Client: What surface does the binder cover on this target, 5-formyltetrahydrofolate cyclo-ligase from Bacillota?

The target sequence is MDKKSIRQMMKEKRLLLNQETFSLYNQSIYHQVIHHPYYQSAKLIACYVSLQYEVDTISLIKKTLETHRVCVPKVHGDIMHFYEIESLDDLKEGCFHVLEPITTKQIQPQDIDLMIVPLLAFDQFKYRVGYGKGYYDKYFASGYQGYKLGLAFSFQYIHSIDIDQYDYCLDEIIVENILE

The starting minibinder is MKKAELTQEEANILLDFFEEYGMDTTKFDGTEIDVSSMTLDEAKIVYFDVQMGHQGDPNAPKMERILDEAIKELQ

Here is the predicted structure of the unmutated complex.
């Protein structure tokens, strides 16, 4: 299935989640992240600031700031950079409720131990479909060597992402585990 | 099915954005979203696409108002 079709399907599937299921899935993912060995050993964690329908990272960022340094992304045209924050108050809401850092301390790729990566879909090889701009693959190519941890709901799994696999694999993808 | 009706001016703002940024409003089943007359689910799909692509667009505040009002009307 091509990436455009996957994006459209996943956008539509996200709209079907009810609030109770969304909350349960986010709680499961949150607990798995904070108990993950690479989370616990990291000093500086890069984390996306979740939009509506993404795996929630707002609670995760708040928790993580208690014990870790945190940086979050901001896009400047074609380039994404990460900026350190010290609290959620360092985020400003712009158009479409997109939260961006107001801080100016830019973090270099080699200083990040763990990156928490958003995605629309993923496959068995840990390739992902993102939102189409390639910001994370460009960032990985720029010298990021830390752990790449994707967060997803299990319905975002695709059997095979069938095109051009010059994209970077993630190291791991965490999905909800409701049986716990 | 309830739809939110946009003026031609409002629809053109959204259409110009999609054309400029190479986005489309095709659903997974291959049908096109008519941005001038959207259902709630269609408006949410369009909202998400604009939300992801609005960086640097001078019409972002207008698009936000258009889509927020459409979604509020439909809910």
């Amino acid at each position: 299935m091509d990436k455009k079709s996957i994006r459209q399907m996943m956008k539509e599937k996200r709209l079907l989640l009810n609030q109770e299921t969304f909350s349960l899935y986010n709680q499961s993912i949150y607990h798995q992240v904070i108990h993950h060995p690479y989370y616990q050993s990291a000093k500086l964690i890069a984390c996306y600031v979740s939009l509506q329908y993404e795996v929630d990272t707002i609670s995760l960022i708040k928790k993580t700031l208690e014990t870790h340094r945190v940086c979050v992304p901001k896009v400047h045209g074609d380039i994404m950079h990460f900026y350190e924050i010290e609290s959620l108050d360092d985020l400003k809401e712009g158009c479409f409720h997109v939260l961006e850092p107001i801080t100016t301390k830019q973090i270099q790729p080699q200083d990040i131990d763990l990156m928490i990566v958003p995605l629309l879909a993923f496959d068995q090889f840990k390739y992902r479909v993102g939102y189409g701009k390639g910001y994370y693959d460009k960032y990985f190519a720029s010298g990021y060597q830390g752990y790449k941890l994707g967060l997803a709901f299990s319905f975002q799994y695709i059997h095979s992402i069938d095109i051009d696999q010059y994209d970077y694999c993630l190291d791991e993808i965490i999905v909800e585990n409701i049986l716990e | 099915m309830k739809k939110a009706e946009l003026t031609q001016e409002e629809a053109n703002i959204l259409l110009d954005f999609f054309e400029e940024y190479g986005m489309d409003t095709t659903k997974f089943d291959g049908t096109e979203i008519d941005v001038s007359s959207m259902t709630l689910d269609e408006a949410k799909i369009v909202y998400f696409d604009v939300q992801m692509g609005h960086q640097g667009d001078p019409n972002a505040p207008k698009m936000e108002r258009i889509l927020d009002e459409a979604i509020k009307e439909l809910q």

Consultant: It spans a charged helix bearing the target's Lys4, Lys11 and Glu12, and a more hydrophobic area around its Leu51, Cys95, Phe96 and Tyr131. The structures are models, so every effect on binding is a prediction rather than a measurement. Each mutant is compared with the baseline, the best design so far.

Client: Take glycine 53 to alanine with proline 61 to alanine. The glycine grazes the target's Lys133, and the proline rests on its Cys95.

Consultant: The calculation strongly disfavors the pair and finds no reliable pose. Glycine and proline both shape the backbone, so either replacement might disturb the binder's geometry.

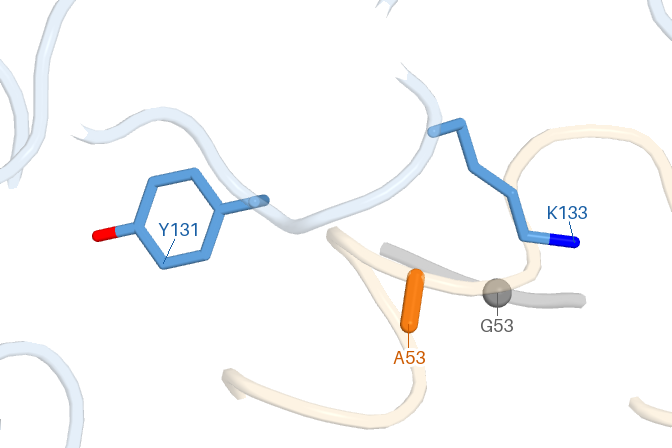
Glycine 53 to alanine near Tyr131 and Lys133, with old side chains gray, new ones orange and target residues blue. Each close-up shows one of several predicted models, with close polar atoms joined by dashes; the text follows the consensus of the predictions, so the two can differ.

Client: And methionine 63 to phenylalanine with aspartate 68 to glutamine? The methionine touches the target's Phe96; the aspartate has no lasting contact.

Consultant: This mutant is heavily disfavored, with no dependable placement. A rigid ring may fit poorly where methionine can bend, though the edits cannot be separated.

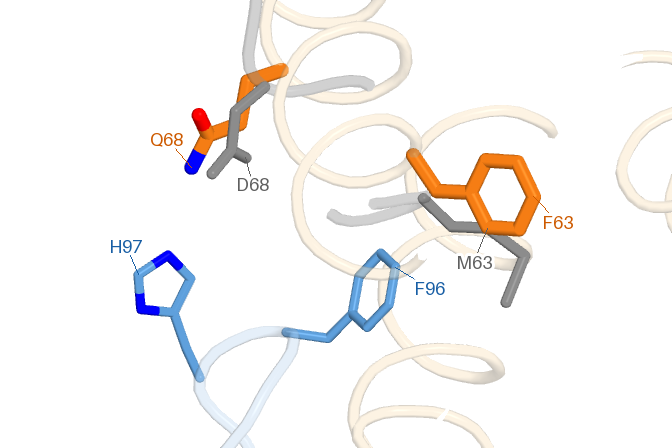
Methionine 63 to phenylalanine and aspartate 68 to glutamine, overlaid on the baseline pose by target Phe96 and His97.

Client: What about alanine 60 to arginine and glutamate 64 to aspartate? Both original residues touch the target's Cys95, and the glutamate also packs against Phe96 and hydrogen-bonds to its backbone.

Consultant: They are sharply disfavored, and the binding position becomes uncertain. Arginine might be too large for alanine's place, but no contacts are available to check that.

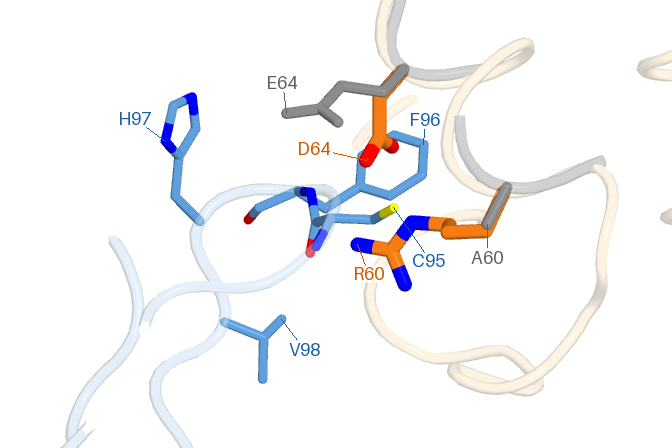
Alanine 60 to arginine and glutamate 64 to aspartate, overlaid on the baseline pose by target Cys95 and Phe96.

Client: Suppose lysine 62 to isoleucine accompanies glutamate 64 to serine. The lysine has no stable contact, while the glutamate holds the target's Cys95 and Phe96.

Consultant: The calculation disfavors that by a wide margin. No trustworthy complex emerges, leaving the cause open.

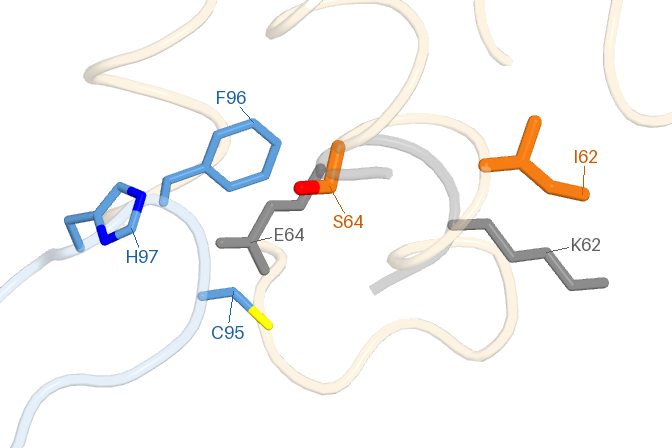
Lysine 62 to isoleucine and glutamate 64 to serine, overlaid on the baseline pose by target Cys95 and Phe96.

Client: How about threonine 25 to valine and isoleucine 45 to leucine? The threonine lacks a regular partner; the isoleucine lies against the target's Glu12 and Leu15.

Consultant: The calculation favors this mutant, which becomes the baseline. The binder shifts, bringing its Leu45 against the target's Lys11 and its Tyr21 and Met23 against Arg7. Binder Val25 still has no steady contact. Leucine branches farther from the backbone, which may suit the new seating, though either edit could contribute.

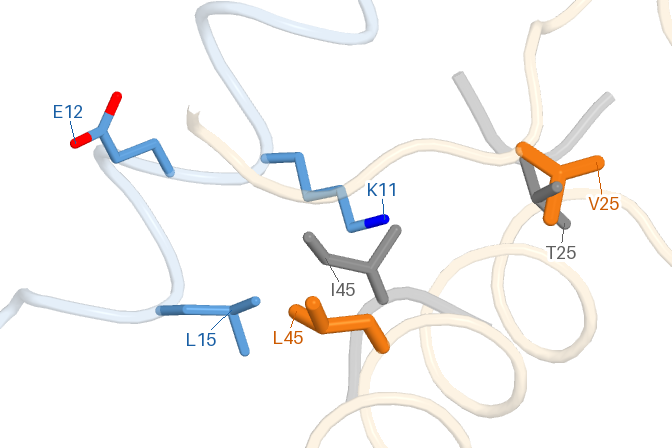
Isoleucine 45 to leucine and threonine 25 to valine, with target Lys11, Glu12 and Leu15.

Client: Consider tyrosine 47 to arginine with methionine 52 to arginine. The tyrosine leans on the target's Phe96, the methionine on its Leu51 and Tyr131.

Consultant: That is strongly disfavored. The pose moves, and binder Arg47 only skims the target's His97. Binder Arg52 forms a salt bridge with target Glu54, but that apparently cannot offset the shift and the lost aromatic packing.

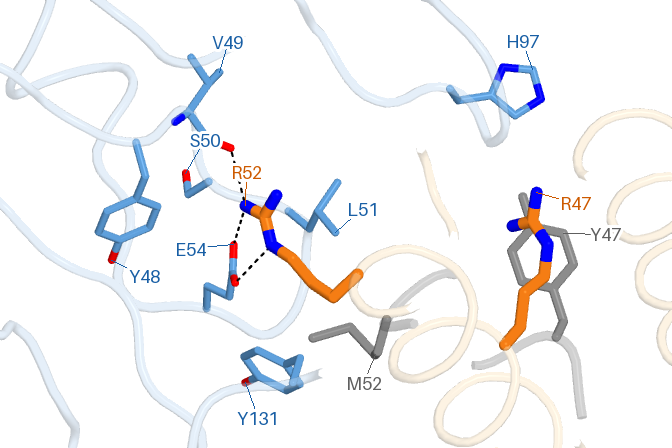
Tyrosine 47 to arginine and methionine 52 to arginine, with target Leu51, Glu54, His97 and Tyr131.

Client: What of valine 50 to alanine with glutamate 64 to serine? Both existing residues touch the target's Phe96, and the glutamate also meets Cys95.

Consultant: This pair is favored and joins the baseline. The smaller residues keep those contacts, including the hydrogen bond to Phe96's backbone. Binder Tyr47 gains a bond to that backbone too, and binder Asp68 gains one to target His97. Less bulk may let the helices settle closer. The result also casts suspicion on isoleucine 62 in the earlier serine mutant, although the baseline differs.

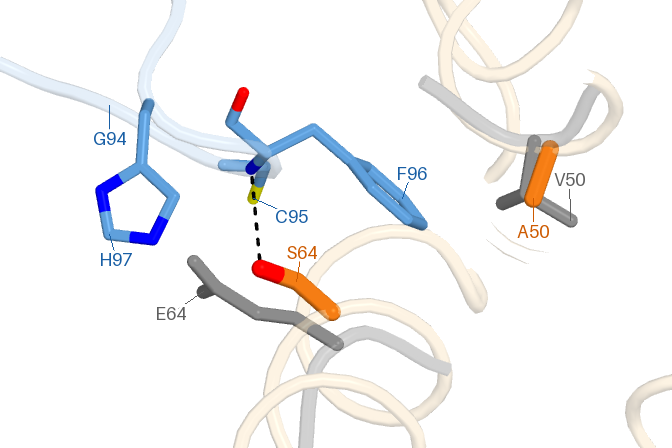
Valine 50 to alanine and glutamate 64 to serine, with target Cys95, Phe96 and His97.

Client: Take histidine 54 to glutamate and methionine 63 to arginine. Both currently contact the target's Phe96, and the histidine reaches Val98.

Consultant: The calculation weighs heavily against them. Binder Glu54 hardly reaches Phe96, though Arg63 still lies against it. Charged groups plausibly make poor neighbors for this hydrophobic patch.

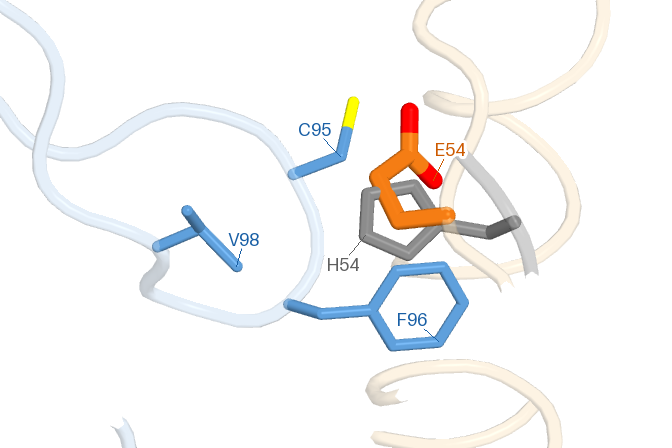
Histidine 54 to glutamate, with target Cys95, Phe96 and Val98.

Client: And tyrosine 47 to arginine with glutamine 55 to serine? The tyrosine packs and bonds with the target's Phe96. The glutamine touches its Val75 and makes backbone hydrogen bonds with Lys133 and Tyr135.

Consultant: These are strongly disfavored. Both replacements make only glancing contacts, so the binder probably loses support on both sides of this patch.

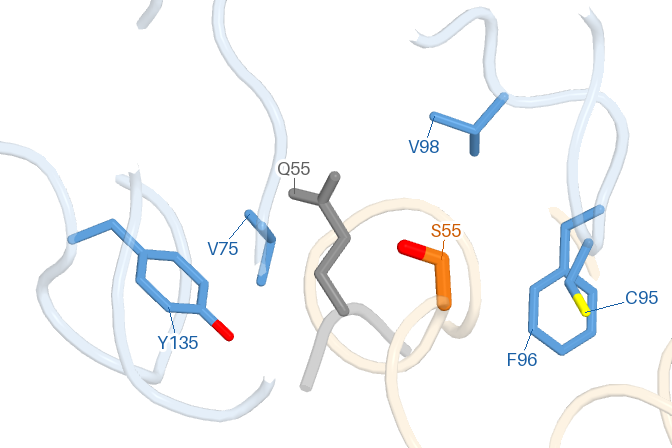
Glutamine 55 to serine, with target Val75, Phe96 and Tyr135.

Client: What about phenylalanine 48 to glutamine and methionine 52 to tyrosine? The phenylalanine meets the target's Lys11, Leu15 and Tyr53; the methionine now meets its Arg7 and Tyr131.

Consultant: The calculation disfavors the combination. Binder Gln48 hydrogen-bonds to the target's Lys11 backbone and Arg14 but loses Leu15, while binder Tyr52 bonds to target Glu54. The polar contacts may not repay the lost hydrophobic packing.

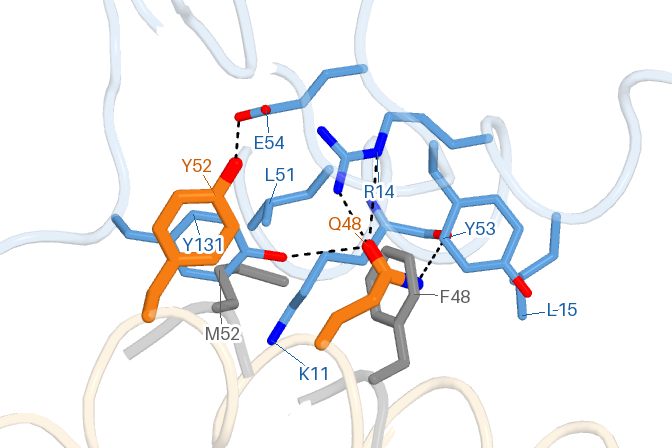
Phenylalanine 48 to glutamine and methionine 52 to tyrosine, with target Lys11, Arg14, Leu15 and Glu54.

Client: Suppose we take methionine 52 to glutamate and leucine 67 to methionine. The former touches the target's Arg7 and Tyr131, the latter its Phe96.

Consultant: The calculation favors these edits, and both carry forward. Binder Glu52 stays against Tyr131 and forms a salt bridge with target Arg14, while binder Met67 keeps the Phe96 contact. Charge pairing is a likely reason, although methionine may contribute.

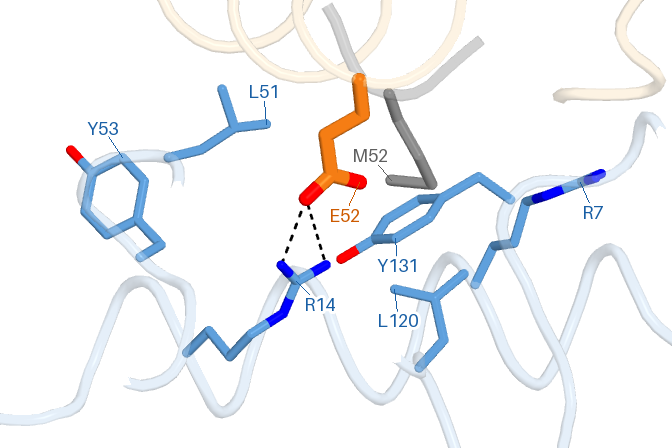
Methionine 52 to glutamate, with target Arg7, Arg14 and Tyr131.

Client: How about phenylalanine 28 to alanine with glutamate 52 to lysine? The ring covers the target's Lys11, Glu12 and Leu15, and the glutamate pairs with its Arg14.

Consultant: This mutant is sharply disfavored. Binder Ala28 lies by the target's Gln8 and Met9, and binder Lys52 pairs with target Glu54 instead. Removing the ring and placing positive charge near Arg14 could both hurt.

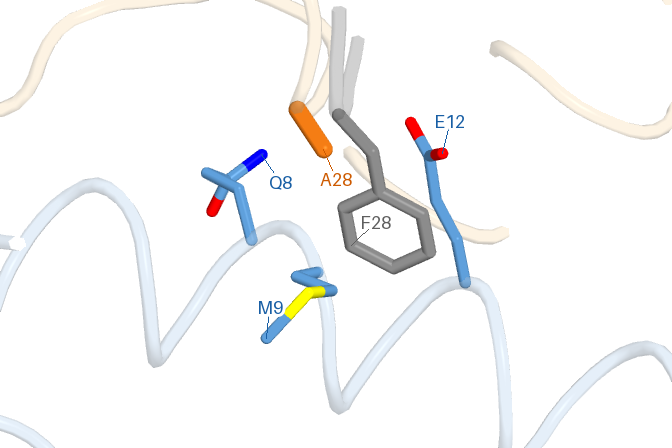
Phenylalanine 28 to alanine, with the old binder overlaid on the new pose by target Gln8, Met9 and Glu12.

Client: Consider glutamine 51 to lysine and histidine 54 to glutamine. Both present residues touch the target's Phe96 and Val98. The glutamine also meets its Leu51 and bonds to Phe96's backbone, while the histidine meets Cys95.

Consultant: The calculation rates this about even, so the baseline stays. Binder Lys51 preserves the backbone bond, and both replacements still pack against Phe96, which may be enough despite lost neighboring contacts.

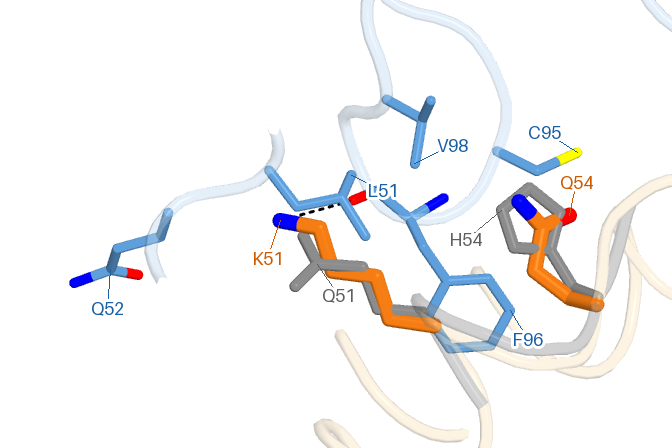
Glutamine 51 to lysine and histidine 54 to glutamine, with target Leu51, Cys95, Phe96 and Val98.

Client: And aspartate 24 to serine with glutamate 52 to leucine? These acids form salt bridges with the target's Lys4 and Arg14, respectively.

Consultant: The pair is disfavored. Binder Leu52 fits against the target's Leu51 and Tyr131, but both bridges disappear, suggesting that packing cannot replace them.

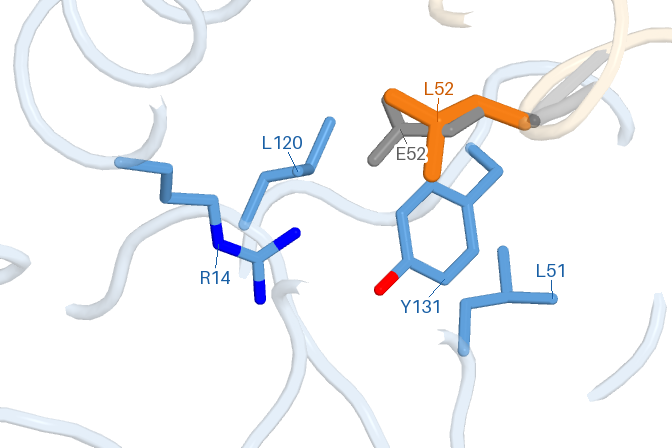
Glutamate 52 to leucine, with target Arg14, Leu51 and Tyr131.

Client: What of leucine 45 to isoleucine and serine 64 to histidine? The leucine packs and makes a backbone hydrogen bond with the target's Lys11; the serine holds its Cys95 and Phe96.

Consultant: The calculation strongly disfavors them. Binder His64 retains serine's contacts, but Ile45 scarcely reaches Lys11, and binder Phe48 loses it too. That looser hold is a plausible cause.

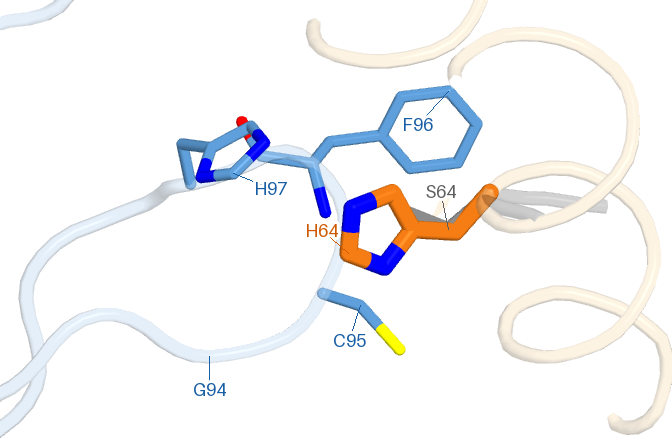
Serine 64 to histidine, with target Cys95, Phe96 and His97.

Client: Take leucine 45 to glutamine with glycine 53 to tryptophan. The leucine sits on the target's Lys11, and the glycine has no persistent contact.

Consultant: They are heavily disfavored. Binder Trp53 reaches the target's Arg7, Tyr131 and Gly132, but binder Gln45 and Phe48 both lose Lys11. The added ring may wedge the helix away, or leucine may simply be missed.

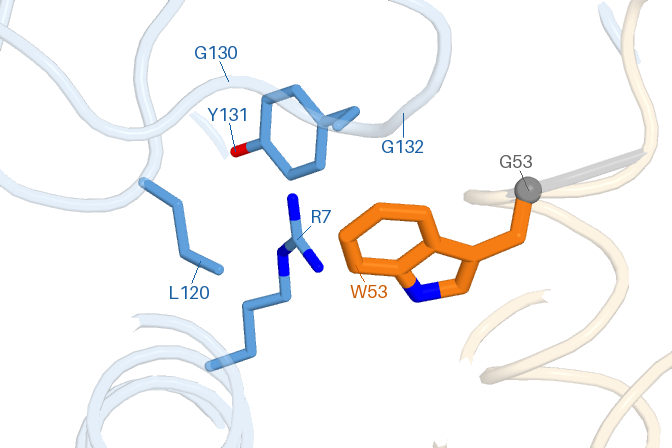
Glycine 53 to tryptophan, with target Arg7, Tyr131 and Gly132.

Client: What about tyrosine 47 to histidine and glycine 56 to arginine? The tyrosine packs and bonds with the target's Phe96; the glycine brushes its Val75, Gly77, Lys133 and Tyr135.

Consultant: This is disfavored by a wide margin, with no credible pose. Histidine may not reproduce tyrosine's reach, and arginine could crowd the loop.

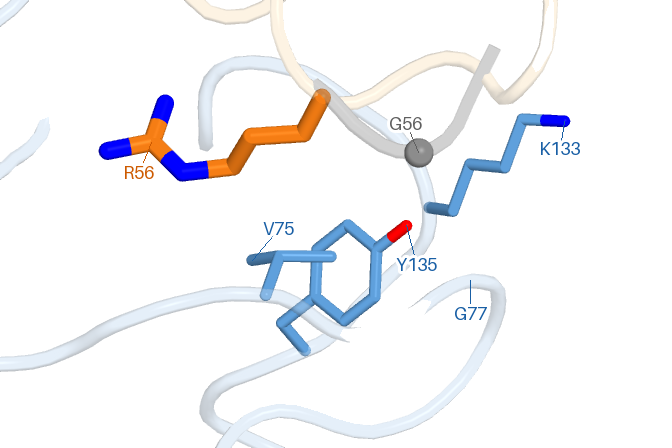
Glycine 56 to arginine, with target Val75, Gly77, Lys133 and Tyr135.

Client: And tyrosine 21 to phenylalanine with tyrosine 47 to arginine? The first packs and makes a backbone hydrogen bond with the target's Arg7, and the second holds its Phe96.

Consultant: The calculation strongly disfavors this and cannot place the binder reliably. Every mutant replacing binder Tyr47 fares badly, which points there, though that edit never appears alone.

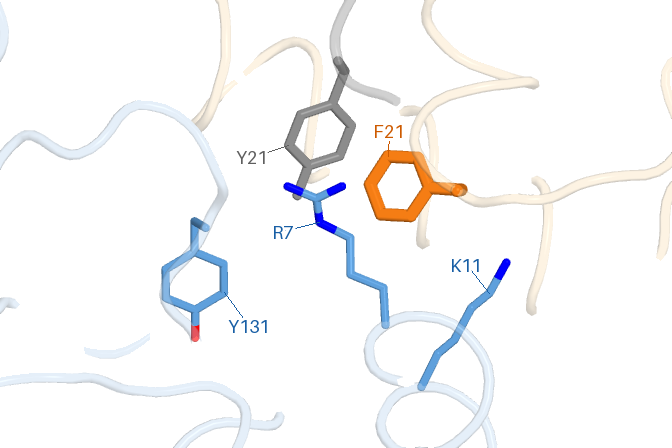
Tyrosine 21 to phenylalanine, overlaid on the baseline pose by target Arg7, Lys11 and Tyr131.

Client: Which design comes out best?

Consultant: The one carrying threonine 25 to valine, isoleucine 45 to leucine, valine 50 to alanine, methionine 52 to glutamate, glutamate 64 to serine and leucine 67 to methionine. The calculation greatly favors it over the start and models its interface confidently.

Its sequence is MKKAELTQEEANILLDFFEEYGMDVTKFDGTEIDVSSMTLDEAKLVYFDAQEGHQGDPNAPKMSRIMDEAIKELQ

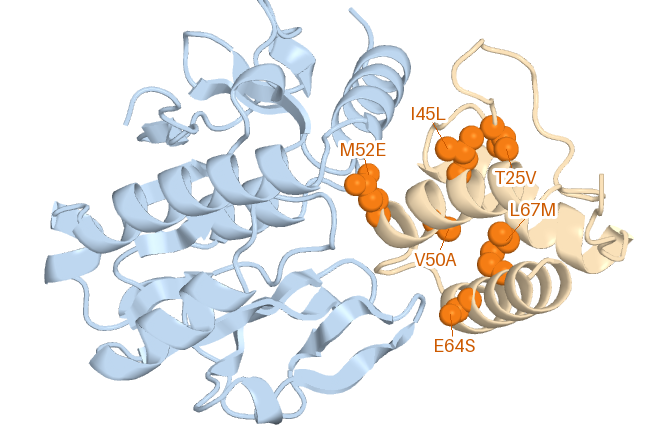
The final complex, with the target pale blue, the binder pale orange and changed side chains as orange spheres.

Client: What does this target want from a binder?

Consultant: The predictions favor enclosing the target's Phe96 with binder Tyr47, small residues at 50 and 64, and flexible methionines at 63 and 67, with hydrogen bonds to its backbone from 47, 51 and 64. Binder positions 51 and 54 tolerate some polar alternatives.

Along the target's charged helix, they favor binder Phe28, Leu45 and Phe48 for packing, and acids at 24, 49 and 52 facing the target's Lys4, Lys11 and Arg14. They lean against removing the binder's contacting aromatic rings, enlarging its Gly53 or Gly56, or putting positive charge at 47 or 52. Because the edits come in pairs, each individual preference remains an inference.